User: The target is a DUF1579 domain-containing protein from Anaerolineae.

Target sequence: MNAGLRRRSCIVKQLRRFRASEVAGDFHFEQPLNTISPEATVTEQTQPSNLPSNVHRGLARICGQWQGVARTWFEPGQLADESSQRGTIRPVLAGYFVVHEYEGTLQGQPMRGIAIFGFDVATGKCQAAWIDNVHMGTAIMYSEAEPSERAFVALGSYDDPNGGPPWGWRTEIDLIDDDHITITAFNIPPGGEAYKAVETQYRRVS

Starting antibody Fv, numbered sequentially along each chain: VH: QVQLQQSGPGLVKPSGTLSLTCAVSGASISGFFEYSWVRQSPGRGLEWIGGIDDSGEAFYSPSLKSRVTMSVDQPKNQFSLHLTSVTAADTAVYYCARGNYVKQYWGQGTLVTVSS VL: DIQLTQSPSSLSVSVGDRVTITCRASQAIEYVLAWYQQKPGKAPKLLLYAASKLASGVPSRFSGSGSGTDFTLTISSLQPEDFATYYCQHFGEVSFFGGGTKVEIK

Predicted structure:
């Protein structure tokens, strides 16, 4: 019992306001999220010809339909789950941002999430906003960081449900080639070393 | 530690082709980065020649576009510059670079002399 | 094509002086402007990006300001290692450098 809670606790601990008596019941997405089409009348915004940075051009290249494997570690080096995942990454607002919508499972339970990725030229920082129905509960995680030598990088944090200092959560996107990307999240204990928490290896589907 | 090592001939005959290669170590040629060439004539300022991404999509300086080609060799982790129909005006130190808006790595520079 | 005009083309200064270099773009480029330092025989080194943000490892005596078309690089108290040539650069799909400003010892 405690081992199961501990495997979920780093990711589910974002739900510290959800006491043990609260059940994160079935999440129903009964309506498509994409029924609003205000940009449908603006054809020039579908493919911007001059994105403002190489980071934006890299984000444009990760857009597409993706299928792959998501791996989850609740503890350093101890694989807890390996499940198929699929996602769509699409450009929005003239390609200055991209939205990753994905679905899969975590330990047999349905999992869905949405992340917005961007790059702010005024600050030189990658940016991410993330929600899901497994780790985030009702929170939106905002993350930002200067890009690393490896890829797109964003650093966020989440509260420790036991009242301790917040934990770090680092997201990296590695554009390996046009048909392969890896999205990796690292758990960072306060004052401790980062360890891989989620790794999604995607292959492009046509 | 990312490092860029340039190679290629330092002497080119007029009307010939200038060819340089930049080898990347410490990281793979990958997305979110621009791989570029910049030159500097003796005693003059910097001139951007072009940039290419890991997929081979390239953009070139308008003044050189008709004579320049860049390429990426992912298996060898290298990118290259070719400049055709060279004249004495193309005599310069040529630098390769890798950058992502906030960080940049540069090659050591190669003096290329165009002389008969 | 965007043109970047740097002023002055050269400066003769002493250690400890405040140095100001300007870069003017032929059209508005917002914050997409970088500053470089180059010493003879060496590759350029990035000093500032986004007009005002210090690159990693760059001393705080370097600062930048401006937006739109008019940009300034300032060295608050020149050090012996700051004698070099300075360039501004704009990037987009294609990229352009300014003509450079040589900062030399008086």
């Amino acid at each position: 019992m405690n081992a199961g809670l501990r495997r979920r606790s780093c990711i589910v601990k974002q739900l510290r306001r959800f006491r043990a008596s609260e059940v994160a019941g079935d999440f129903h997405f009964e309506q498509p999220l994409n029924t609003i089409s205000p940009e449908a009348t603006v054809t020039e915004q579908t493919q911007p010809s001059n994105l403002p940075s190489n980071v934006h051009r890299g984000l444009a290249r990760i857009c597409g339909q993706w299928q792959g494997v998501a791996r989850t570690w609740f503890e350093p080096g101890q694989l807890a789950d390996e499940s198929s995942q699929r996602g769509t990454i699409r450009p929005v607002l003239a390609g200055y941002f991209v939205v990753h919508e994905y679905e899969g499972t975590l330990q047999g339970q349905p999992m869905r999430g949405i992340a917005i990725f961007g790059f702010d030229v005024a600050t030189g920082k990658c940016q991410a906003a993330w929600i899901d129905n497994v780790h985030m509960g009702t929170a939106i995680m905002y993350s930002e960081a200067e890009p690393s030598e490896r890829a797109f990088v964003a650093l966020g944090s989440y509260d420790d449900p036991n009242g301790g200092p917040p934990w770090g959560w680092r997201t990296e996107i590695d554009l390996i080639d046009d048909d392969h990307i890896t999205i990796t999240a690292f758990n960072i204990p306060p004052g401790g070393e980062a360890y891989k928490a989620v790794e999604t290896q995607y292959r492009r589907v046509s | 530690q990312v490092q860029l090592q340039q190679s290629g001939p330092g002497l080119v005959k007029p009307s010939g082709t200038l060819s340089l290669t930049c080898a990347v170590s410490g990281a793979s040629i990958s997305g979110f980065f621009e791989y570029s060439w910049v030159r500097q004539s003796p005693g003059r300022g910097l001139e951007w020649i072009g940039g290419i991404d890991d997929s081979g999509e390239a953009f070139y300086s308008p003044s050189l576009k008709s004579r320049v080609t860049m390429s990426v060799d992912q298996p060898k982790n290298q990118f290259s510059l070719h400049l055709t129909s060279v004249t004495a005006a193309d005599t310069a130190v040529y630098y390769c670079a890798r950058g992502n808006y906030v960080k940049q790595y540069w090659g050591q520079g190669t003096l290329v002399t165009v002389s008969s | 094509d965007i043109q970047l005009t740097q002023s002055p083309s050269s400066l003769s200064v002493s250690v400890g002086d405040r140095v100001t270099i300007t870069c003017r773009a032929s059209q508005a480029i917002e914050y997409v402007l970088a500053w470089y330092q180059q010493k003879p025989g060496k590759a350029p080194k990035l000093l500032l990006y986004a007009a005002s943000k210090l690159a990693s490892g760059v001393p705080s005596r370097f600062s930048g300001s401006g937006s739109g078309t008019d940009f300034t690089l300032t060295i608050s108290s020149l050090q012996p290692e700051d004698f070099a040539t300075y360039y501004c650069q704009h990037f987009g799909e294609v990229s352009f450098f300014g003509g450079g400003t040589k900062v030399e010892i008086k």

All structures and outcomes here come from computation, not from binding measurements.

The first step swaps heavy phenylalanine 32 to glycine and light tyrosine 31 to threonine. What happens?

Reply: Phe32 nestles among the target's Val55, Gly58, Leu59, Ala151, Phe152, Ile173 and Leu175, while Tyr31 rests on Ala122. Predicted binding is far weaker, with no reliable pose. Emptying that hydrophobic pocket is a likely cause, though both rings go together.

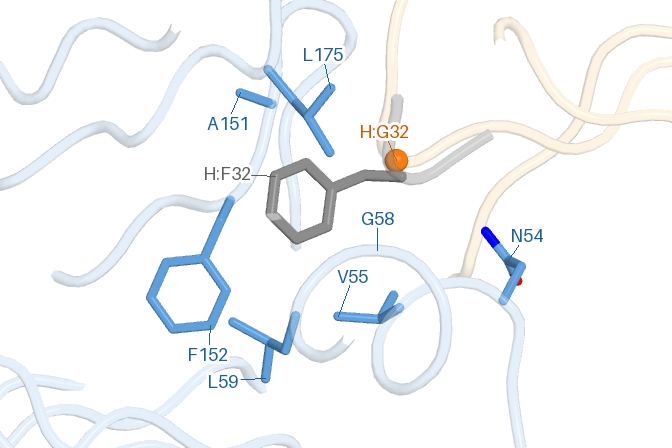
Heavy phenylalanine 32 to glycine, overlaid on the earlier pose near Val55 and Phe152, with old side chains gray, new ones orange and target residues blue. Dashes in these pictures mark polar contacts in a single prediction; the discussion ignores those that don't recur across predictions.

User: What about heavy glycine 99 to aspartate, light glutamate 30 to aspartate and light valine 32 to leucine?

Reply: Gly99 grazes the target's Asn54, Val32 barely reaches Pro52 and Val121, and Glu30 has no lasting contact. Predicted affinity rises sharply, making this the best design so far. Leu32 packs against Pro52 and Val121, plausibly filling a gap. Asp99's backbone hydrogen-bonds to Asn54 as heavy Tyr101's lets go, and Asp30 stays uninvolved. No swap can take sole credit.

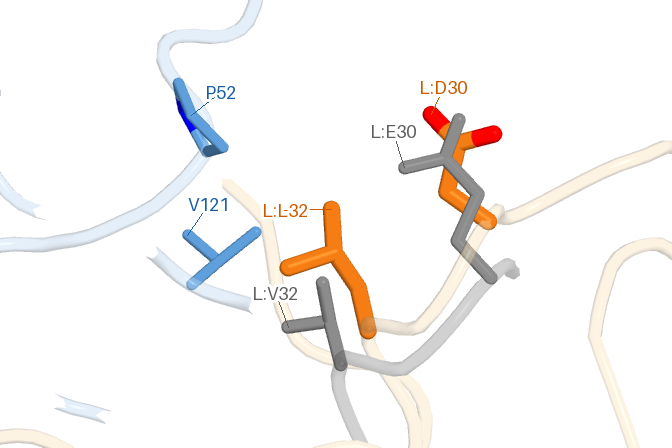
Light valine 32 to leucine and glutamate 30 to aspartate, with target Pro52 and Val121.

User: From there, heavy tyrosine 105 to valine and light alanine 50 to methionine?

Reply: Tyr105 packs against and hydrogen-bonds to the target's Glu149, and Ala50 meets Ala122. The variant scores far below the best design so far and has no dependable pose. Valine cannot supply that hydrogen bond, and methionine may crowd Ala122.

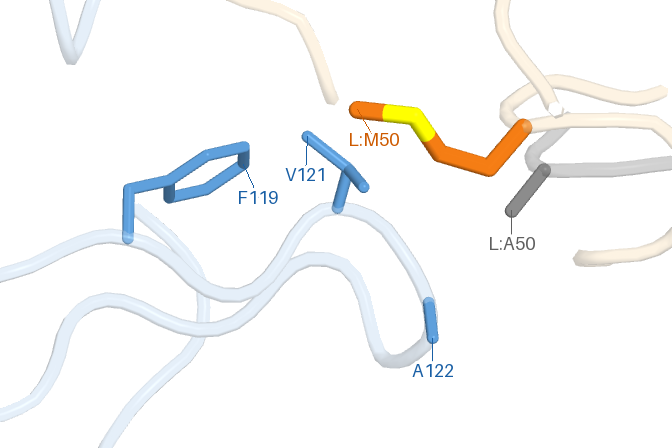
Light alanine 50 to methionine near target Phe119, Val121 and Ala122.

User: And heavy serine 30 to aspartate, serine 55 to methionine and valine 102 to asparagine?

Reply: Ser30 brushes the target's Glu149 and Arg150, Ser55 brushes Arg61 and Asp178, and Val102 sits against Gly124 and Pro147. These swaps are predicted to impair binding severely, leaving the pose uncertain. Polar asparagine may suit that nonpolar contact poorly.

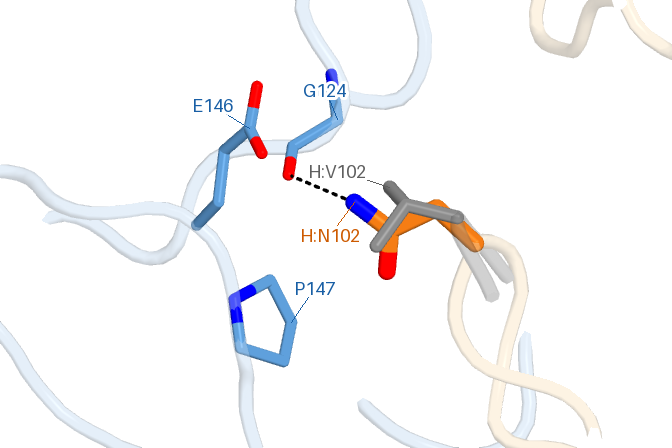
Heavy valine 102 to asparagine near target Gly124, Glu146 and Pro147.

User: How about heavy serine 55 to aspartate, tyrosine 101 to arginine and valine 102 to leucine?

Reply: Ser55 and Val102 sit as before. Tyr101 lies against the target's Ser53, Phe119, Val121 and Gly124, hydrogen-bonding to Val121's backbone. Predicted affinity falls steeply, and no convincing pose emerges. Arginine's charge is probably a poor match for this largely nonpolar patch.

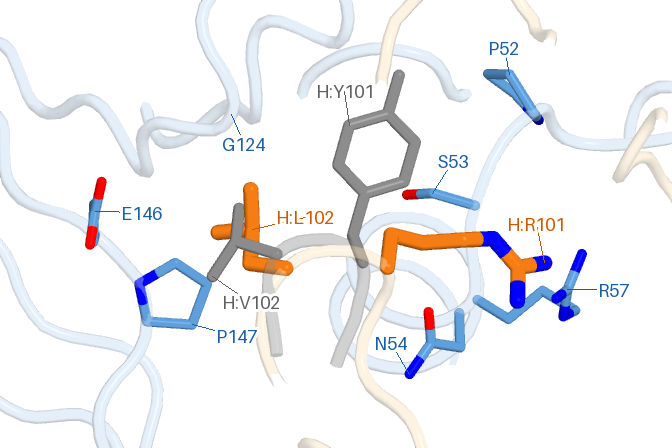
Heavy tyrosine 101 to arginine and valine 102 to leucine, overlaid on the earlier pose near target Ser53, Gly124 and Pro147.

User: What do heavy serine 55 to alanine and asparagine 100 to methionine do?

Reply: Ser55 is marginal, and Asn100 touches the target's Pro147. This design is predicted to bind more tightly and becomes the best design so far. Met100 spreads across Pro147, Ser148 and Glu149, while Ala55 remains peripheral, so methionine's longer reach is the likelier explanation. Heavy Phe32 now hydrogen-bonds backbone to backbone with Val55, and it and Asp99 lose their bonds to Asn54.

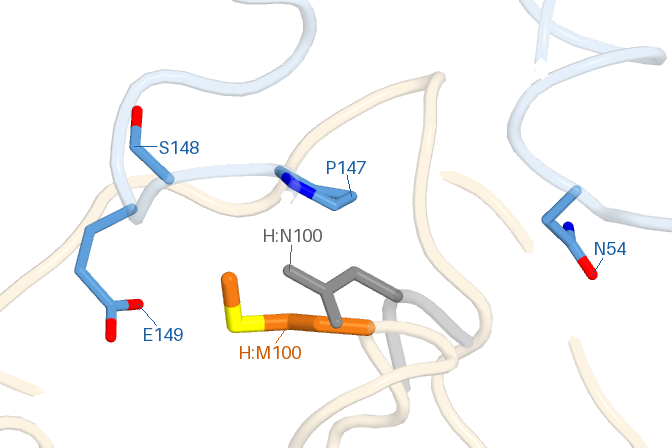
Heavy asparagine 100 to methionine near target Pro147, Ser148 and Glu149.

User: On that design, heavy phenylalanine 32 to valine and phenylalanine 33 to tyrosine?

Reply: Phe32 fills its pocket, and Phe33 now leans on the target's Pro147. Predicted binding is much weaker, without a trustworthy pose. Valine is hydrophobic but may be too short for the pocket.

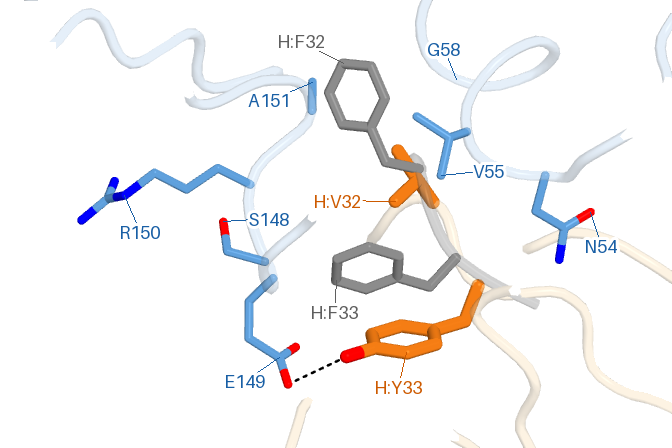
Heavy phenylalanine 32 to valine and phenylalanine 33 to tyrosine near target Val55, Gly58 and Glu149.

User: What about heavy glycine 31 to alanine and phenylalanine 32 to leucine?

Reply: Gly31 skims the target's Asn54, Gly58 and Arg61, beside the pocketed Phe32. The pair scores far below the best design so far, with the pose unresolved. Leucine may not replace a flat ring, or alanine may strain the loop.

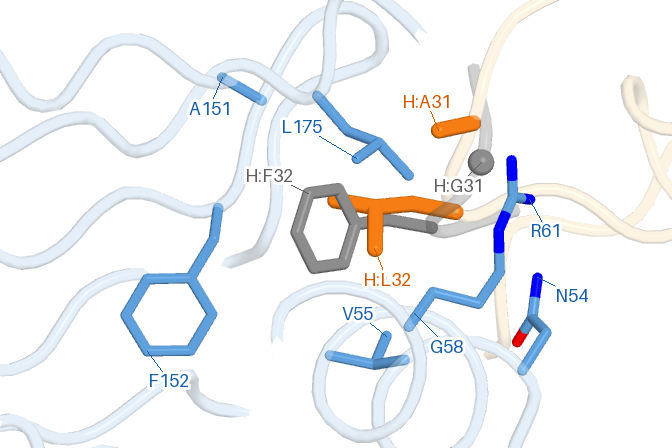
Heavy glycine 31 to alanine and phenylalanine 32 to leucine near target Val55, Arg61 and Phe152.

User: And heavy alanine 27 to isoleucine, glutamate 34 to tyrosine and aspartate 53 to serine?

Reply: Ala27 barely reaches the target's Glu149, Glu34 touches Asn54, and Asp53 forms a salt bridge with Arg61. Predicted affinity drops sharply. Ile27 packs against Glu149 and Arg150, and Tyr34 against Asn54 and Arg57, but Ser53 loses the bridge and heavy Phe32 its bond to Val55. The added packing apparently cannot compensate.

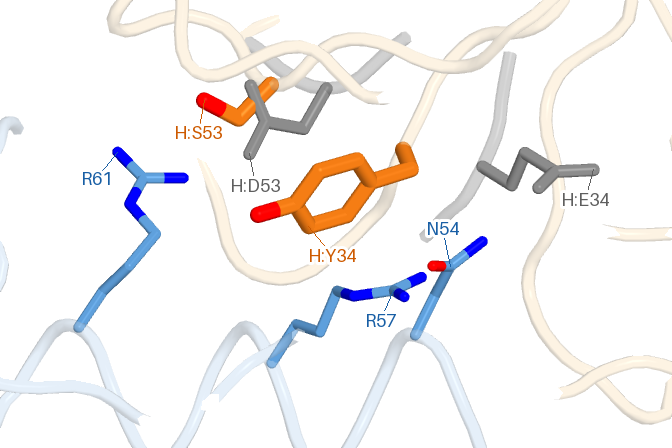
Heavy glutamate 34 to tyrosine and aspartate 53 to serine near target Asn54, Arg57 and Arg61.

User: How about heavy phenylalanine 32 to glutamine, phenylalanine 33 to serine and valine 102 to arginine?

Reply: Phe32 occupies the pocket, Phe33 and Val102 share the target's Pro147, and Val102 also meets Gly124 and Glu146. The variant is predicted to bind far more weakly and finds no credible pose. Polar replacements probably undo this hydrophobic packing.

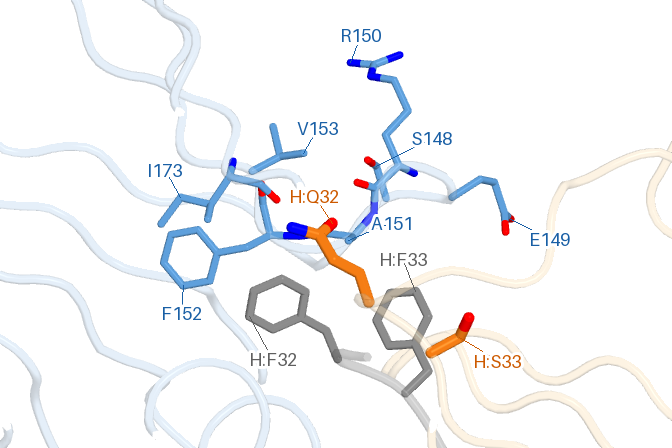
Heavy phenylalanine 32 to glutamine and phenylalanine 33 to serine, overlaid on the earlier pose near target Glu149, Phe152 and Ile173.

User: What of heavy tyrosine 101 to glycine and light tyrosine 31 to phenylalanine?

Reply: Tyr101 covers the target's Phe119, Val121 and Gly124, and Tyr31 touches Ala122. Predicted binding is far weaker, and the pose is uncertain. Phenylalanine keeps a ring whereas glycine removes the whole side chain, making position 101 the stronger suspect.

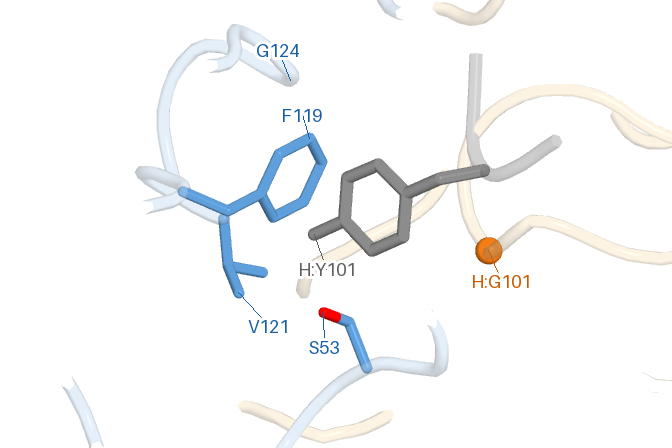
Heavy tyrosine 101 to glycine near target Phe119, Val121 and Gly124.

User: And heavy phenylalanine 33 to tyrosine, methionine 100 to tyrosine and tyrosine 101 to phenylalanine?

Reply: Phe33 touches the target's Pro147, Met100 spans Pro147 to Glu149, and Tyr101 hydrogen-bonds to Val121's backbone. This scores far below the best design so far. Tyr33 gains hydrogen bonds to the Ser148 and Glu149 backbone, Tyr100 packs against Val55 and Pro147, and heavy Glu34 pairs with Arg57. Phe101 keeps its packing but loses the bond to Val121. That may matter, though the contacts don't clearly explain so large a drop.

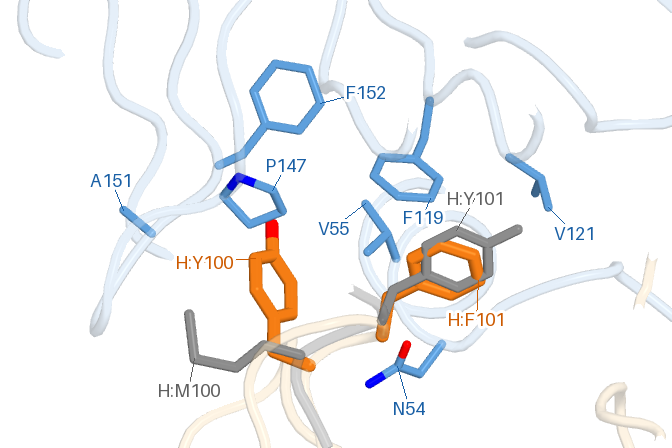
Heavy methionine 100 to tyrosine and tyrosine 101 to phenylalanine near target Val55, Val121 and Pro147.

User: What about heavy alanine 55 to glutamine and light tyrosine 49 to asparagine?

Reply: Ala55 grazes the target's Arg61 and Asp178, and framework Tyr49 hydrogen-bonds to Glu146. The swaps are predicted to impair binding greatly, with no reliable pose. Asparagine may fall short of Glu146, or glutamine may crowd its neighbors.

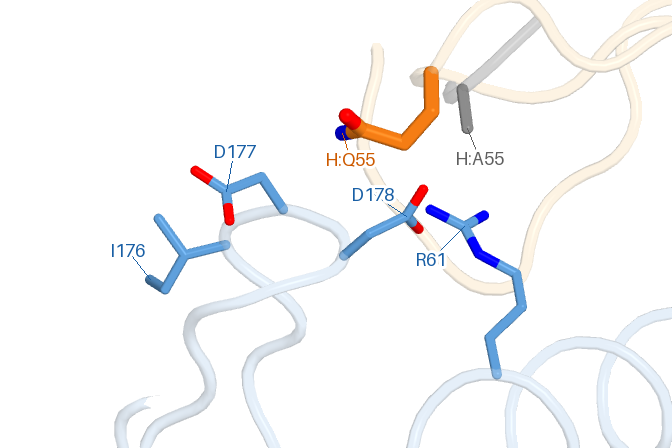
Heavy alanine 55 to glutamine near target Arg61 and Asp178.

User: And heavy aspartate 54 to glycine with tyrosine 101 to isoleucine?

Reply: Asp54 forms a salt bridge with the target's Arg61, and Tyr101 holds the Val121 patch. Predicted affinity falls steeply, and the pose is unsettled. Losing the charge, or the ring and its hydroxyl, could account for it.

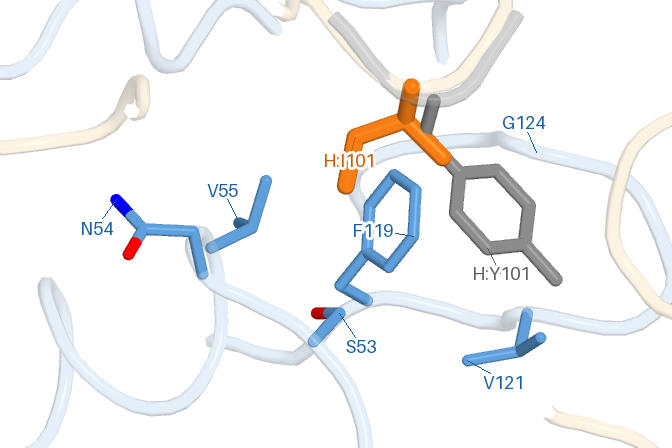
Heavy tyrosine 101 to isoleucine near target Phe119, Val121 and Gly124.

User: Which design is best overall, and what does this target want?

Reply: The step six design, predicted to bind far more tightly than the start, carries heavy Ala55, Asp99 and Met100 with light Asp30 and Leu32.

Its sequence: VH: QVQLQQSGPGLVKPSGTLSLTCAVSGASISGFFEYSWVRQSPGRGLEWIGGIDDAGEAFYSPSLKSRVTMSVDQPKNQFSLHLTSVTAADTAVYYCARDMYVKQYWGQGTLVTVSS VL: DIQLTQSPSSLSVSVGDRVTITCRASQAIDYLLAWYQQKPGKAPKLLLYAASKLASGVPSRFSGSGSGTDFTLTISSLQPEDFATYYCQHFGEVSFFGGGTKVEIK

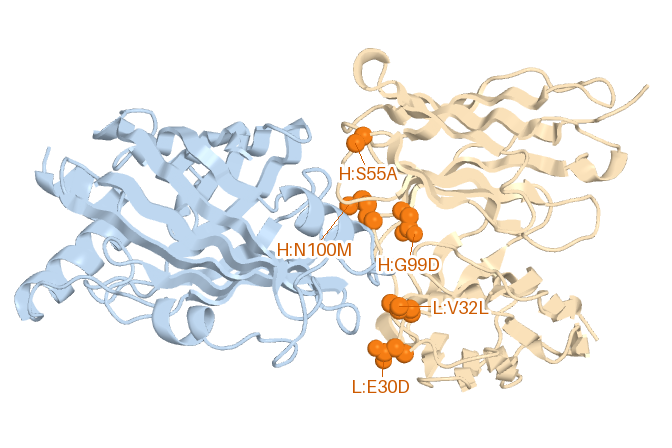
The final complex, with the target pale blue, the binder pale orange and changed side chains as orange spheres.

The predictions favor aromatic anchors: heavy Phe32 in the pocket lined by the target's Val55, Leu59 and Phe152, and heavy Tyr101 against Phe119 and Val121. They also favor nonpolar side chains around the target's Pro147, from heavy Phe33, Met100 and Val102, and light Leu32 against Pro52 and Val121.

Polar partners complete the modelled interface. Heavy Asp53 and Asp54 pair with the target's Arg61, heavy Arg98, Lys103 and Tyr105 engage Glu149, and light Tyr49 reaches Glu146.

Since swaps always come in groups, individual preferences remain inferences. The predictions argue against replacing either anchor, removing the acids facing Arg61, making heavy 102 polar, or enlarging heavy 55 or light 50.